User: Which surface of the target does this nanobody cover?

Expert: The target is an LtfC/p132/Gp6 beta-sandwich domain-containing protein. The nanobody's CDR2 runs along one of its strands and reaches neighbouring hydrophobic side chains, while CDR1 and CDR3 meet a stretch near its N-terminus. The structures and the binding outcomes drawn from them are all computed, not measured.

User: Here is the target: MTDIRRPTPTGNLNLPTVGDFTVSYEFSDGSDFPSAAELYFLIGRASGPQTRWDFTINGGVATLKIESEAVAQVKPQTPFWLMLGDLSTSPSTELEILTGRVKKVNANG

And the starting binder: QLQLVESGGGLVQAGGSMRLSCAASRNEDVVSIGWHRQAPGKQRELVAKIEDPFKVYADSVKGRFTISRDNTKNTVYLQMNSLKVEDTAVYYCAAYDSKTRQEYWGQGTQVTVSS

In silico complex, binder last:
Amino acid sequence: MTDIRRPTPTGNLNLPTVGDFTVSYEFSDGSDFPSAAELYFLIGRASGPQTRWDFTINGGVATLKIESEAVAQVKPQTPFWLMLGDLSTSPSTELEILTGRVKKVNANG
Amino acid sequence: QLQLVESGGGLVQAGGSMRLSCAASRNEDVVSIGWHRQAPGKQRELVAKIEDPFKVYADSVKGRFTISRDNTKNTVYLQMNSLKVEDTAVYYCAAYDSKTRQEYWGQGTQVTVSS
């Protein structure tokens, strides 16, 4: 069966079991984000409540910090999507960059 | 199978630099490739990865470490500058294959930063 749409690549979202989650994203080619861009994770089943974690975008760098209490509430195997939106269009455009499941990294040690 | 071979680790003085290399046996279906590290008594943590179209960095290394890829050699590099004692760890190359839905890991290379 041939899929007429390209599937979103599958990966993991690795979250600590304890502590804050902090990361920075940059385009590999060094480009800035579009001026009206948003980058965010959607976490949770599409049919139910979802949590949205928004990156703060400054030029070519998007940063995310999620406090440990919020990180701790996300369970292993929860579905997620990494979304890139462009709000300069009407209606806005949104692209699924990556999808998959949350994996919790053991923090003991 | 996807095989990953790290090289470049060793002993370096604080404030110094070091470059790690990870040679991958292929690049087909590889969604993500990069570096994790584990210090004694600590959990393994992401350091940096390439996950097209993005490079991703842990906050603790941003501005000091740079990840890059040479597609002609299937090799990913981690340039580590301004090294600190707390960067001491075993550094692992890791990749995620979207077809097999499996993570693949190298055997690790020790980086030791002395004061």
């Amino acid at each position: 069966m041939t899929d007429i749409r390209r599937p979103t690549p599958t990966g993991n979202l690795n979250l600590p079991t304890v502590g804050d989650f902090t990361v920075s994203y940059e385009f590999s080619d060094g480009s800035d984000f579009p001026s009206a861009a948003e980058l965010y994770f959607l976490i949770g089943r599409a049919s139910g409540p979802q949590t949205r974690w928004d990156f703060t975008i400054n030029g070519g760098v998007a940063t995310l910090k999620i406090e440990s209490e919020a990180v701790a509430q996300v369970k292993p195997q929860t579905p997620f999507w990494l979304m890139l939106g462009d709000l300069s269009t009407s209606p806005s455009t949104e692209l699924e960059i990556l999808t998959g499941r949350v994996k919790k990294v053991n923090a003991n040690g | 199978q996807l095989q990953l071979v790290e090289s470049g680790g060793g002993l370096v003085q604080a404030g110094g630099s070091m470059r790690l290399s990870c040679a991958a046996s292929r690049n087909e279906d590889v969604v993500s490739i990069g570096w994790h590290r584990q210090a004694p008594g600590k959990q393994r943590e992401l350091v940096a990865k390439i996950e097209d179209p993005f490079k991703v960095y842990a906050d603790s290394v941003k501005g000091r470490f740079t990840i890059s890829r040479d597609n002609t050699k299937n090799t990913v590099y981690l340039q580590m500058n301004s090294l600190k004692v707390e960067d001491t760890a075993v550094y692992y190359c890791a990749a995620y294959d979207s077809k097999t839905r499996q993570e693949y890991w190298g055997q690790g290379t020790q980086v030791t930063v002395s004061s």

Numbering is sequential along each chain, with no antibody scheme. The first round pairs V31T with Q102R. Binder V31, in CDR1, rests against target P9, while Q102, in CDR3, has no lasting contact. What consequence do these swaps have for binding?

Expert: Predicted binding becomes stronger, so both enter the parent sequence, the best design so far and the basis of the next round. T31 hydrogen-bonds to the backbone of target T10, while R102 finds no steady partner. Binder Q43 and E103 also gain hydrogen bonds, to the target's V18 backbone and N14 respectively. The new hydroxyl may help, but this round cannot separate the swaps.

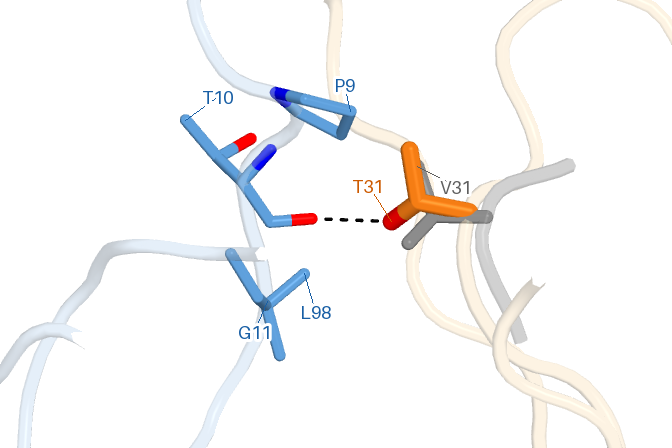
V31T beside target P9, T10 and G11, with the old side chain gray, the new one orange and target residues blue. Each close-up shows one of several predicted models, with close polar atoms joined by dashes; some don't hold up in repeat predictions, and the text doesn't count them.

User: Binder F54, in CDR2, nestles among target Y25, E26, F27, F33, L39, L82 and I97. Is binding stronger or weaker with F54H?

Expert: Far weaker, by prediction, and the binder cannot be placed reliably. Histidine is smaller and more polar, which probably suits this largely hydrophobic pocket poorly.

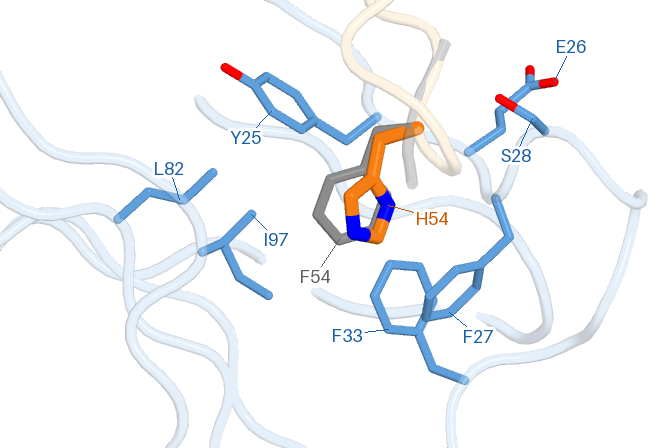
F54H laid onto the parent's pose, among target Y25, F27, F33, L82 and I97.

User: If F54Y put tyrosine into that same pocket, would the binder lose grip?

Expert: Yes, its modelled grip loosens, so F54 stays. Tyrosine keeps most of the packing but loses target L39 and L82, and the salt bridge from binder E103 to target K103 disappears. The pocket seems to accommodate an added hydroxyl poorly.

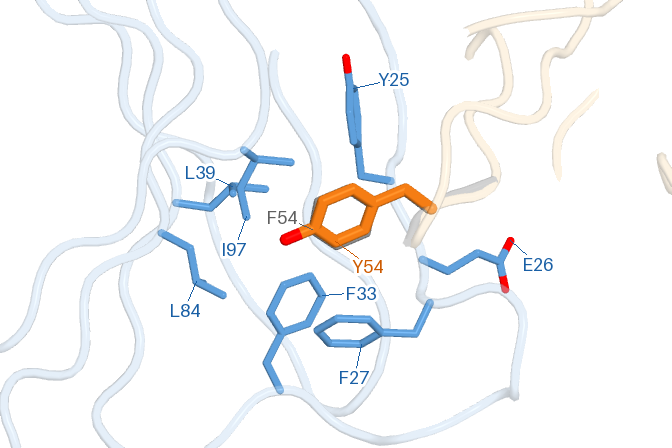
F54Y among target Y25, F27, F33, L39 and I97.

User: Binder T31 bonds to the target's T10 backbone, and E103, in CDR3, to target N14 and K103. What do T31Q and E103A together do to binding?

Expert: Predicted binding becomes much weaker, and no dependable pose emerges. Alanine cannot make glutamate's polar contacts, and glutamine may be too long to replace threonine, but either swap could be responsible.

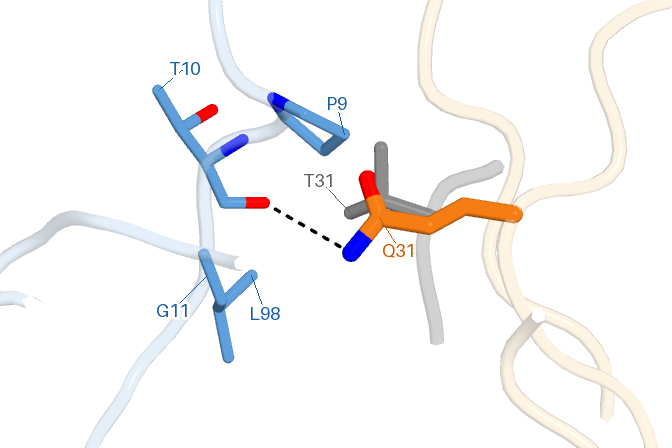
T31Q near target P9, T10, G11 and L98.

User: In CDR2, D52 grazes target S28 and I97, while Y57 pairs backbones with target S24 and lies against E26. Stronger or weaker with D52L and Y57H?

Expert: Weaker, in the prediction. The binder shifts, with H57 holding no steady contact and L52 still only grazing. New contacts, including a hydrogen bond from binder E51 to target Y25, come as others go. Disturbed strand pairing is a plausible cause, though neither swap is tested alone.

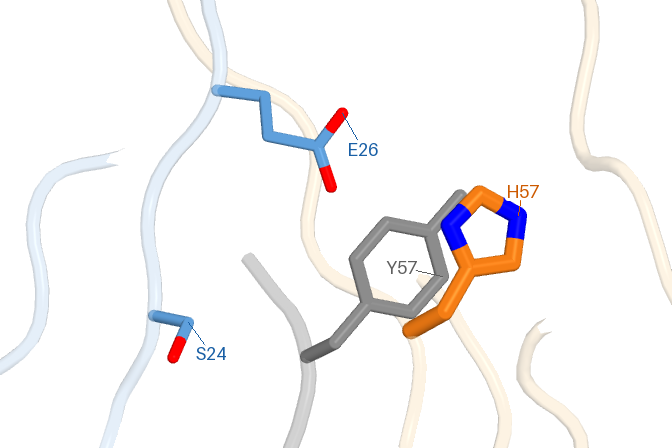
Y57H beside target S24 and E26.

User: T31V restores the binder's valine where threonine bonds to the target's T10 backbone. Would it lose grip?

Expert: Yes, the computed grip loosens. Valine returns to target P9, and the hydrogen bonds gained by binder Q43 and E103 vanish. Since R102 is still present, this isolates a benefit of T31, probably from its hydroxyl.

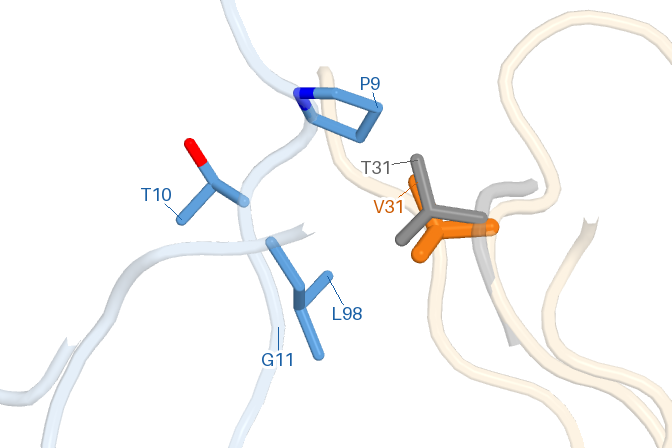
T31V near target P9, T10 and G11.

User: Binder S98, in CDR3, only brushes target T10. How does S98Y affect binding?

Expert: It is predicted to become far weaker. Tyrosine leans on target P9, and binder E103 loses its salt bridge to target K103. The bulky ring may disturb how CDR3 sits, despite adding a contact.

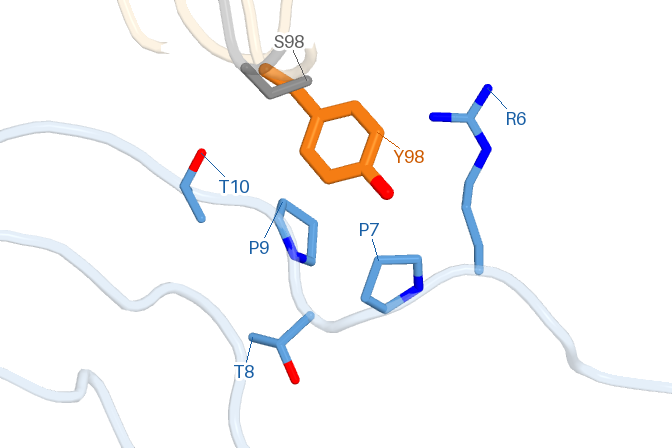
S98Y alongside target R6, P7, T8, P9 and T10.

User: Binder V56, in CDR2, sits against target V23 and Y25, and Y57 against target S24 and E26. Which word fits V56E with Y57R, stronger or weaker?

Expert: Weaker, by a large predicted margin. E56 keeps the same neighbours, and R57 forms a salt bridge with target E26 but loses the backbone bond to S24. A charge on a hydrophobic patch and broken strand pairing could both contribute.

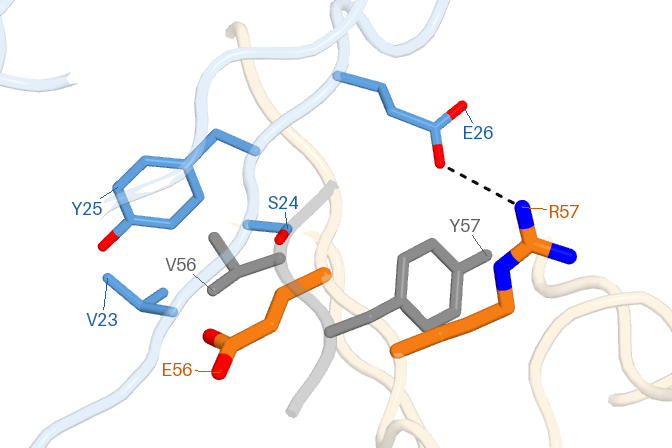
V56E and Y57R against target V23, S24, Y25 and E26.

User: Binder K55, in CDR2, pairs backbones with target E26 and touches S28. Would K55R cost it grip?

Expert: No, its predicted grip tightens, and R55 joins the parent sequence. Arginine keeps both contacts and adds a salt bridge to target E26, probably because its long, forked side chain reaches the carboxylate more readily. Binder K62 also bridges to E26, while binder E103 lets go of target K103.

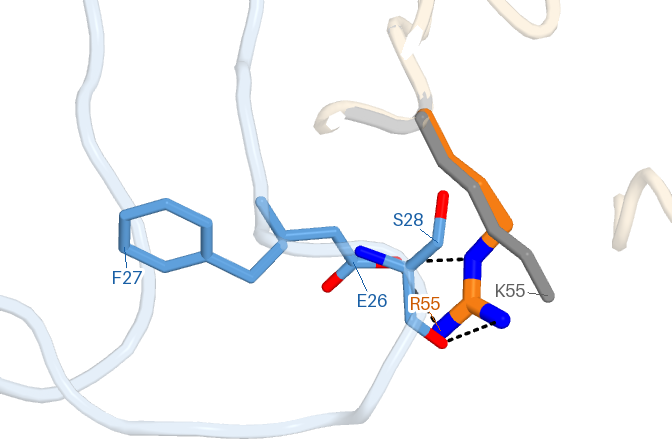
K55R beside target E26, F27 and S28.

User: Binder E28, in CDR1, has no stable contact, while P53, in CDR2, rests on target F27 and bonds through its backbone to S28. What follows for binding from E28D with P53I?

Expert: Little predicted change, so the parent sequence stays. I53 preserves proline's contacts, binder D52 gains packing against target I97, and binder E103 loses its bond to target N14. Position 53 may be tolerant because its hydrogen bonds use the backbone.

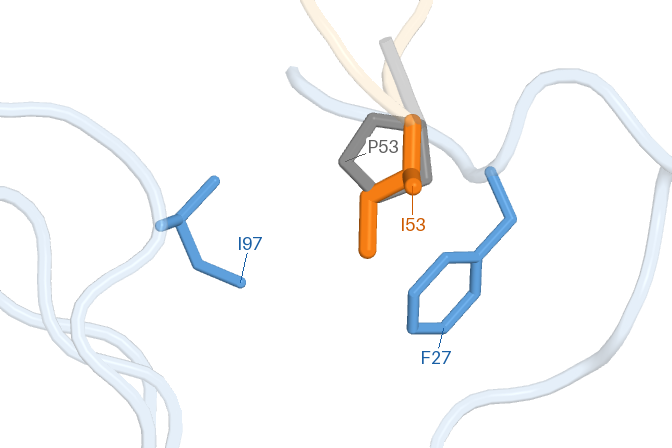
P53I near target F27 and I97.

User: Back at binder S98, with its light touch on target T10, is S98N stronger or weaker?

Expert: Neither; computed binding is about equal, and serine stays. Asparagine hydrogen-bonds to target T10, including its backbone, but binder E103 loses its bond to target N14. The gains and losses may cancel.

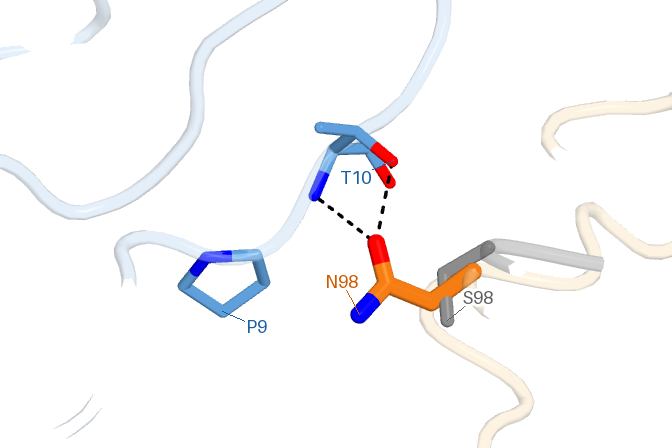
S98N beside target P9 and T10.

User: Binder E103 now hydrogen-bonds to target N12 and N14 and lies against N12. Would E103N loosen the grip?

Expert: Yes, it is expected to loosen. N103 retains only a hydrogen bond to target N12. The shorter, neutral side chain probably cannot span both target asparagines.

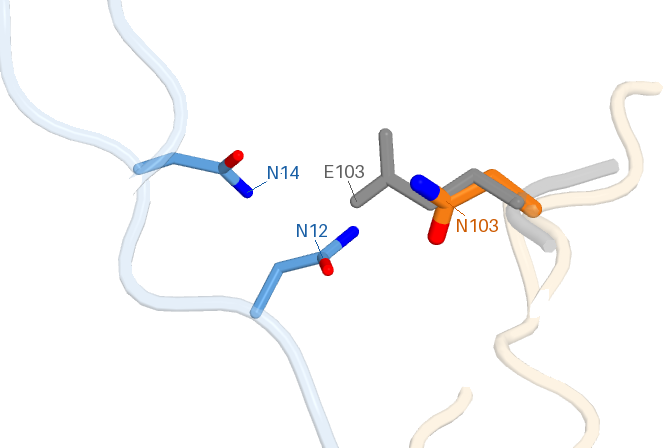
E103N facing target N12 and N14.

User: What consequence does D52V have, where the binder's aspartate just skims target S28 and I97?

Expert: Modelled binding becomes much weaker. Valine skims only I97, and the binder's framework loses contacts: Q43 with target P16, D59 packing with T22, and the K62 bridge to E26. The faint contacts at position 52 do not explain so large a drop; aspartate may help shape the CDR2 turn.

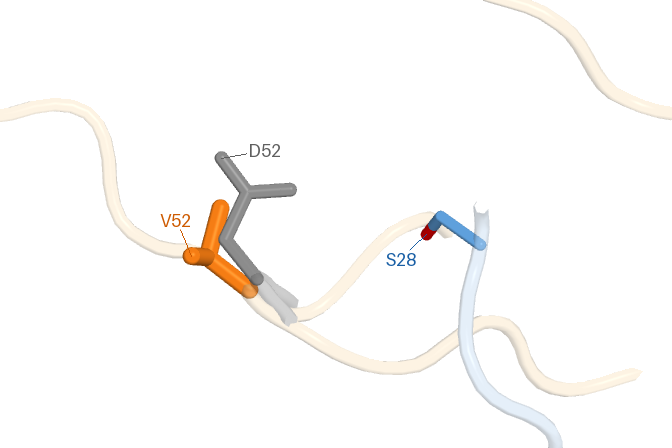
D52V near target S28.

User: Binder R55 holds target E26 by backbone and salt bridge and touches S28, while Y57 meets target S24 and E26. Stronger or weaker with R55A and Y57R?

Expert: Far weaker, as predicted here. A55 keeps the backbone bond and R57 takes over the salt bridge, but pairing with target S24 is lost, as is binder Q43's hold on target P16 through V18. Where the positive charge sits seems to matter, though the two effects are entangled.

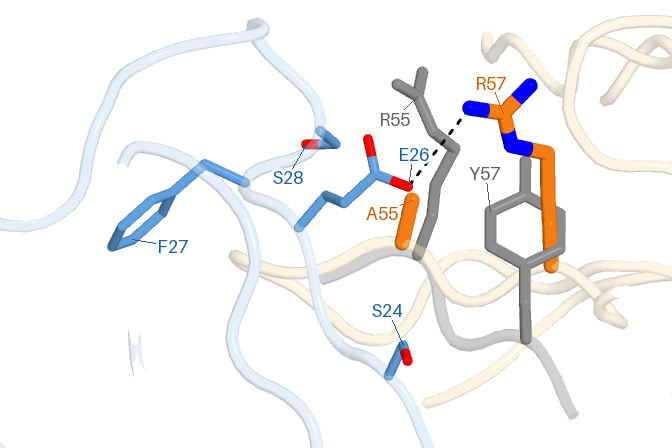
R55A and Y57R along target S24, E26, F27 and S28.

User: Binder E51, in CDR2, rests on target L98, and R55 engages target E26 and S28. Would E51V with R55K lose grip?

Expert: Yes, the predicted grip slackens. V51 still meets target L98, but K55 lacks the bridge to E26. Binder F54 also loses target L82, and binder D59 its backbone bond to T22. This fits the earlier advantage of arginine, leaving E51V's own effect unknown.

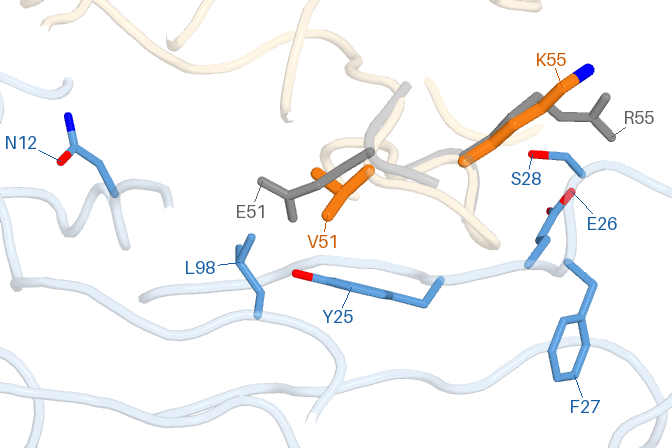
R55K and E51V with target Y25, E26, S28 and L98.

User: Binder V56 contacts target V23 and Y25, and S98 lightly meets target T10. What happens to binding with V56Y and S98G?

Expert: It becomes far weaker in the model. Y56 keeps the same partners and G98's backbone bonds to target T10, but binder Q43 detaches from target P16 through V18. Tyrosine may be too bulky, or glycine may make CDR3 too flexible.

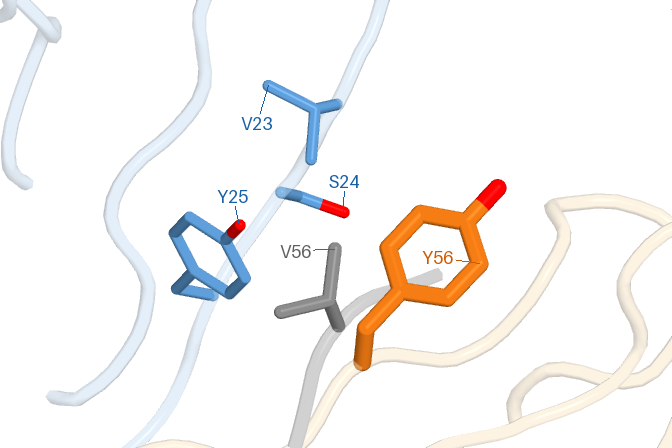
V56Y against target V23, S24 and Y25.

User: Binder F54 fills the pocket around target F27 and F33, and R101, in CDR3, scarcely reaches target T10. Is F54D with R101N stronger or weaker?

Expert: Predicted binding is much weaker, with no trustworthy placement. Burying a carboxylate among hydrophobic residues is the likely problem, consistent with the histidine and tyrosine results, although R101N may contribute.

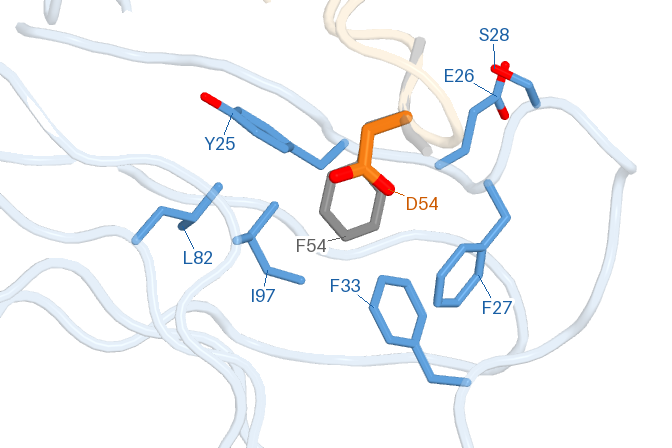
F54D laid onto the parent's pose, among target Y25, F27, F33, L82 and I97.

User: Binder D29, in CDR1, has no persistent target contact. Would D29G lose grip?

Expert: No, its expected grip stays about the same, and the swap is not kept. Glycine makes no steady contact either. Binder K62 loses its bridge to target E26, apparently at little cost.

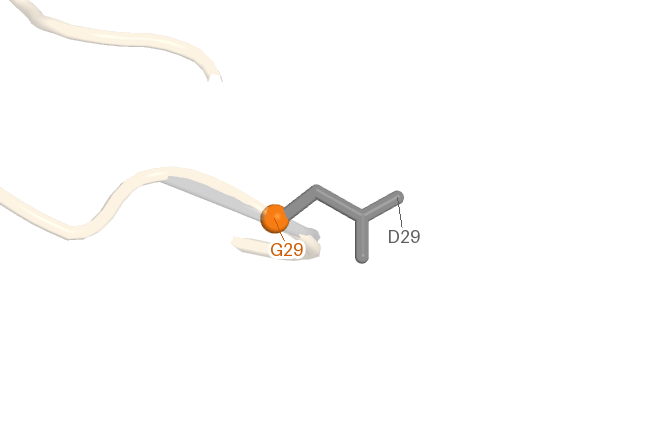
D29G, with no target residue close enough to draw.

User: Which design comes out best overall?

Expert: The one carrying V31T, K55R and Q102R: QLQLVESGGGLVQAGGSMRLSCAASRNEDVTSIGWHRQAPGKQRELVAKIEDPFRVYADSVKGRFTISRDNTKNTVYLQMNSLKVEDTAVYYCAAYDSKTRREYWGQGTQVTVSS

It is predicted to bind far better than the starting nanobody, and its interface is modelled with confidence.

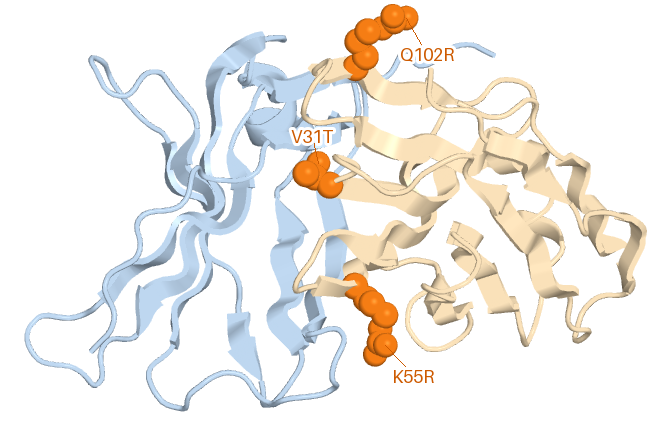
The whole final complex, with the target pale blue, the binder pale orange and side chains that differ from the start as orange spheres.

User: What does this target want from a binder?

Expert: The predictions favor a CDR2 that pairs backbones with target S24, E26 and S28. Along it, they favor phenylalanine at binder position 54 for the hydrophobic pocket, arginine at 55 for target E26, and aspartate at 52 despite its slight contact. Compact V56 and aromatic Y57 also look worth keeping, though that evidence comes from paired swaps.

Elsewhere, they favor binder T31 for the target's T10 backbone and binder E103 for target N12 and N14. Framework Q43's hold on target P16 through V18 often erodes in poorer variants, while binder R102 has no demonstrated benefit of its own.

They disfavor polar or charged groups at binder position 54, valine at 52, a large ring at 98, and swaps that trade backbone pairing for a salt bridge.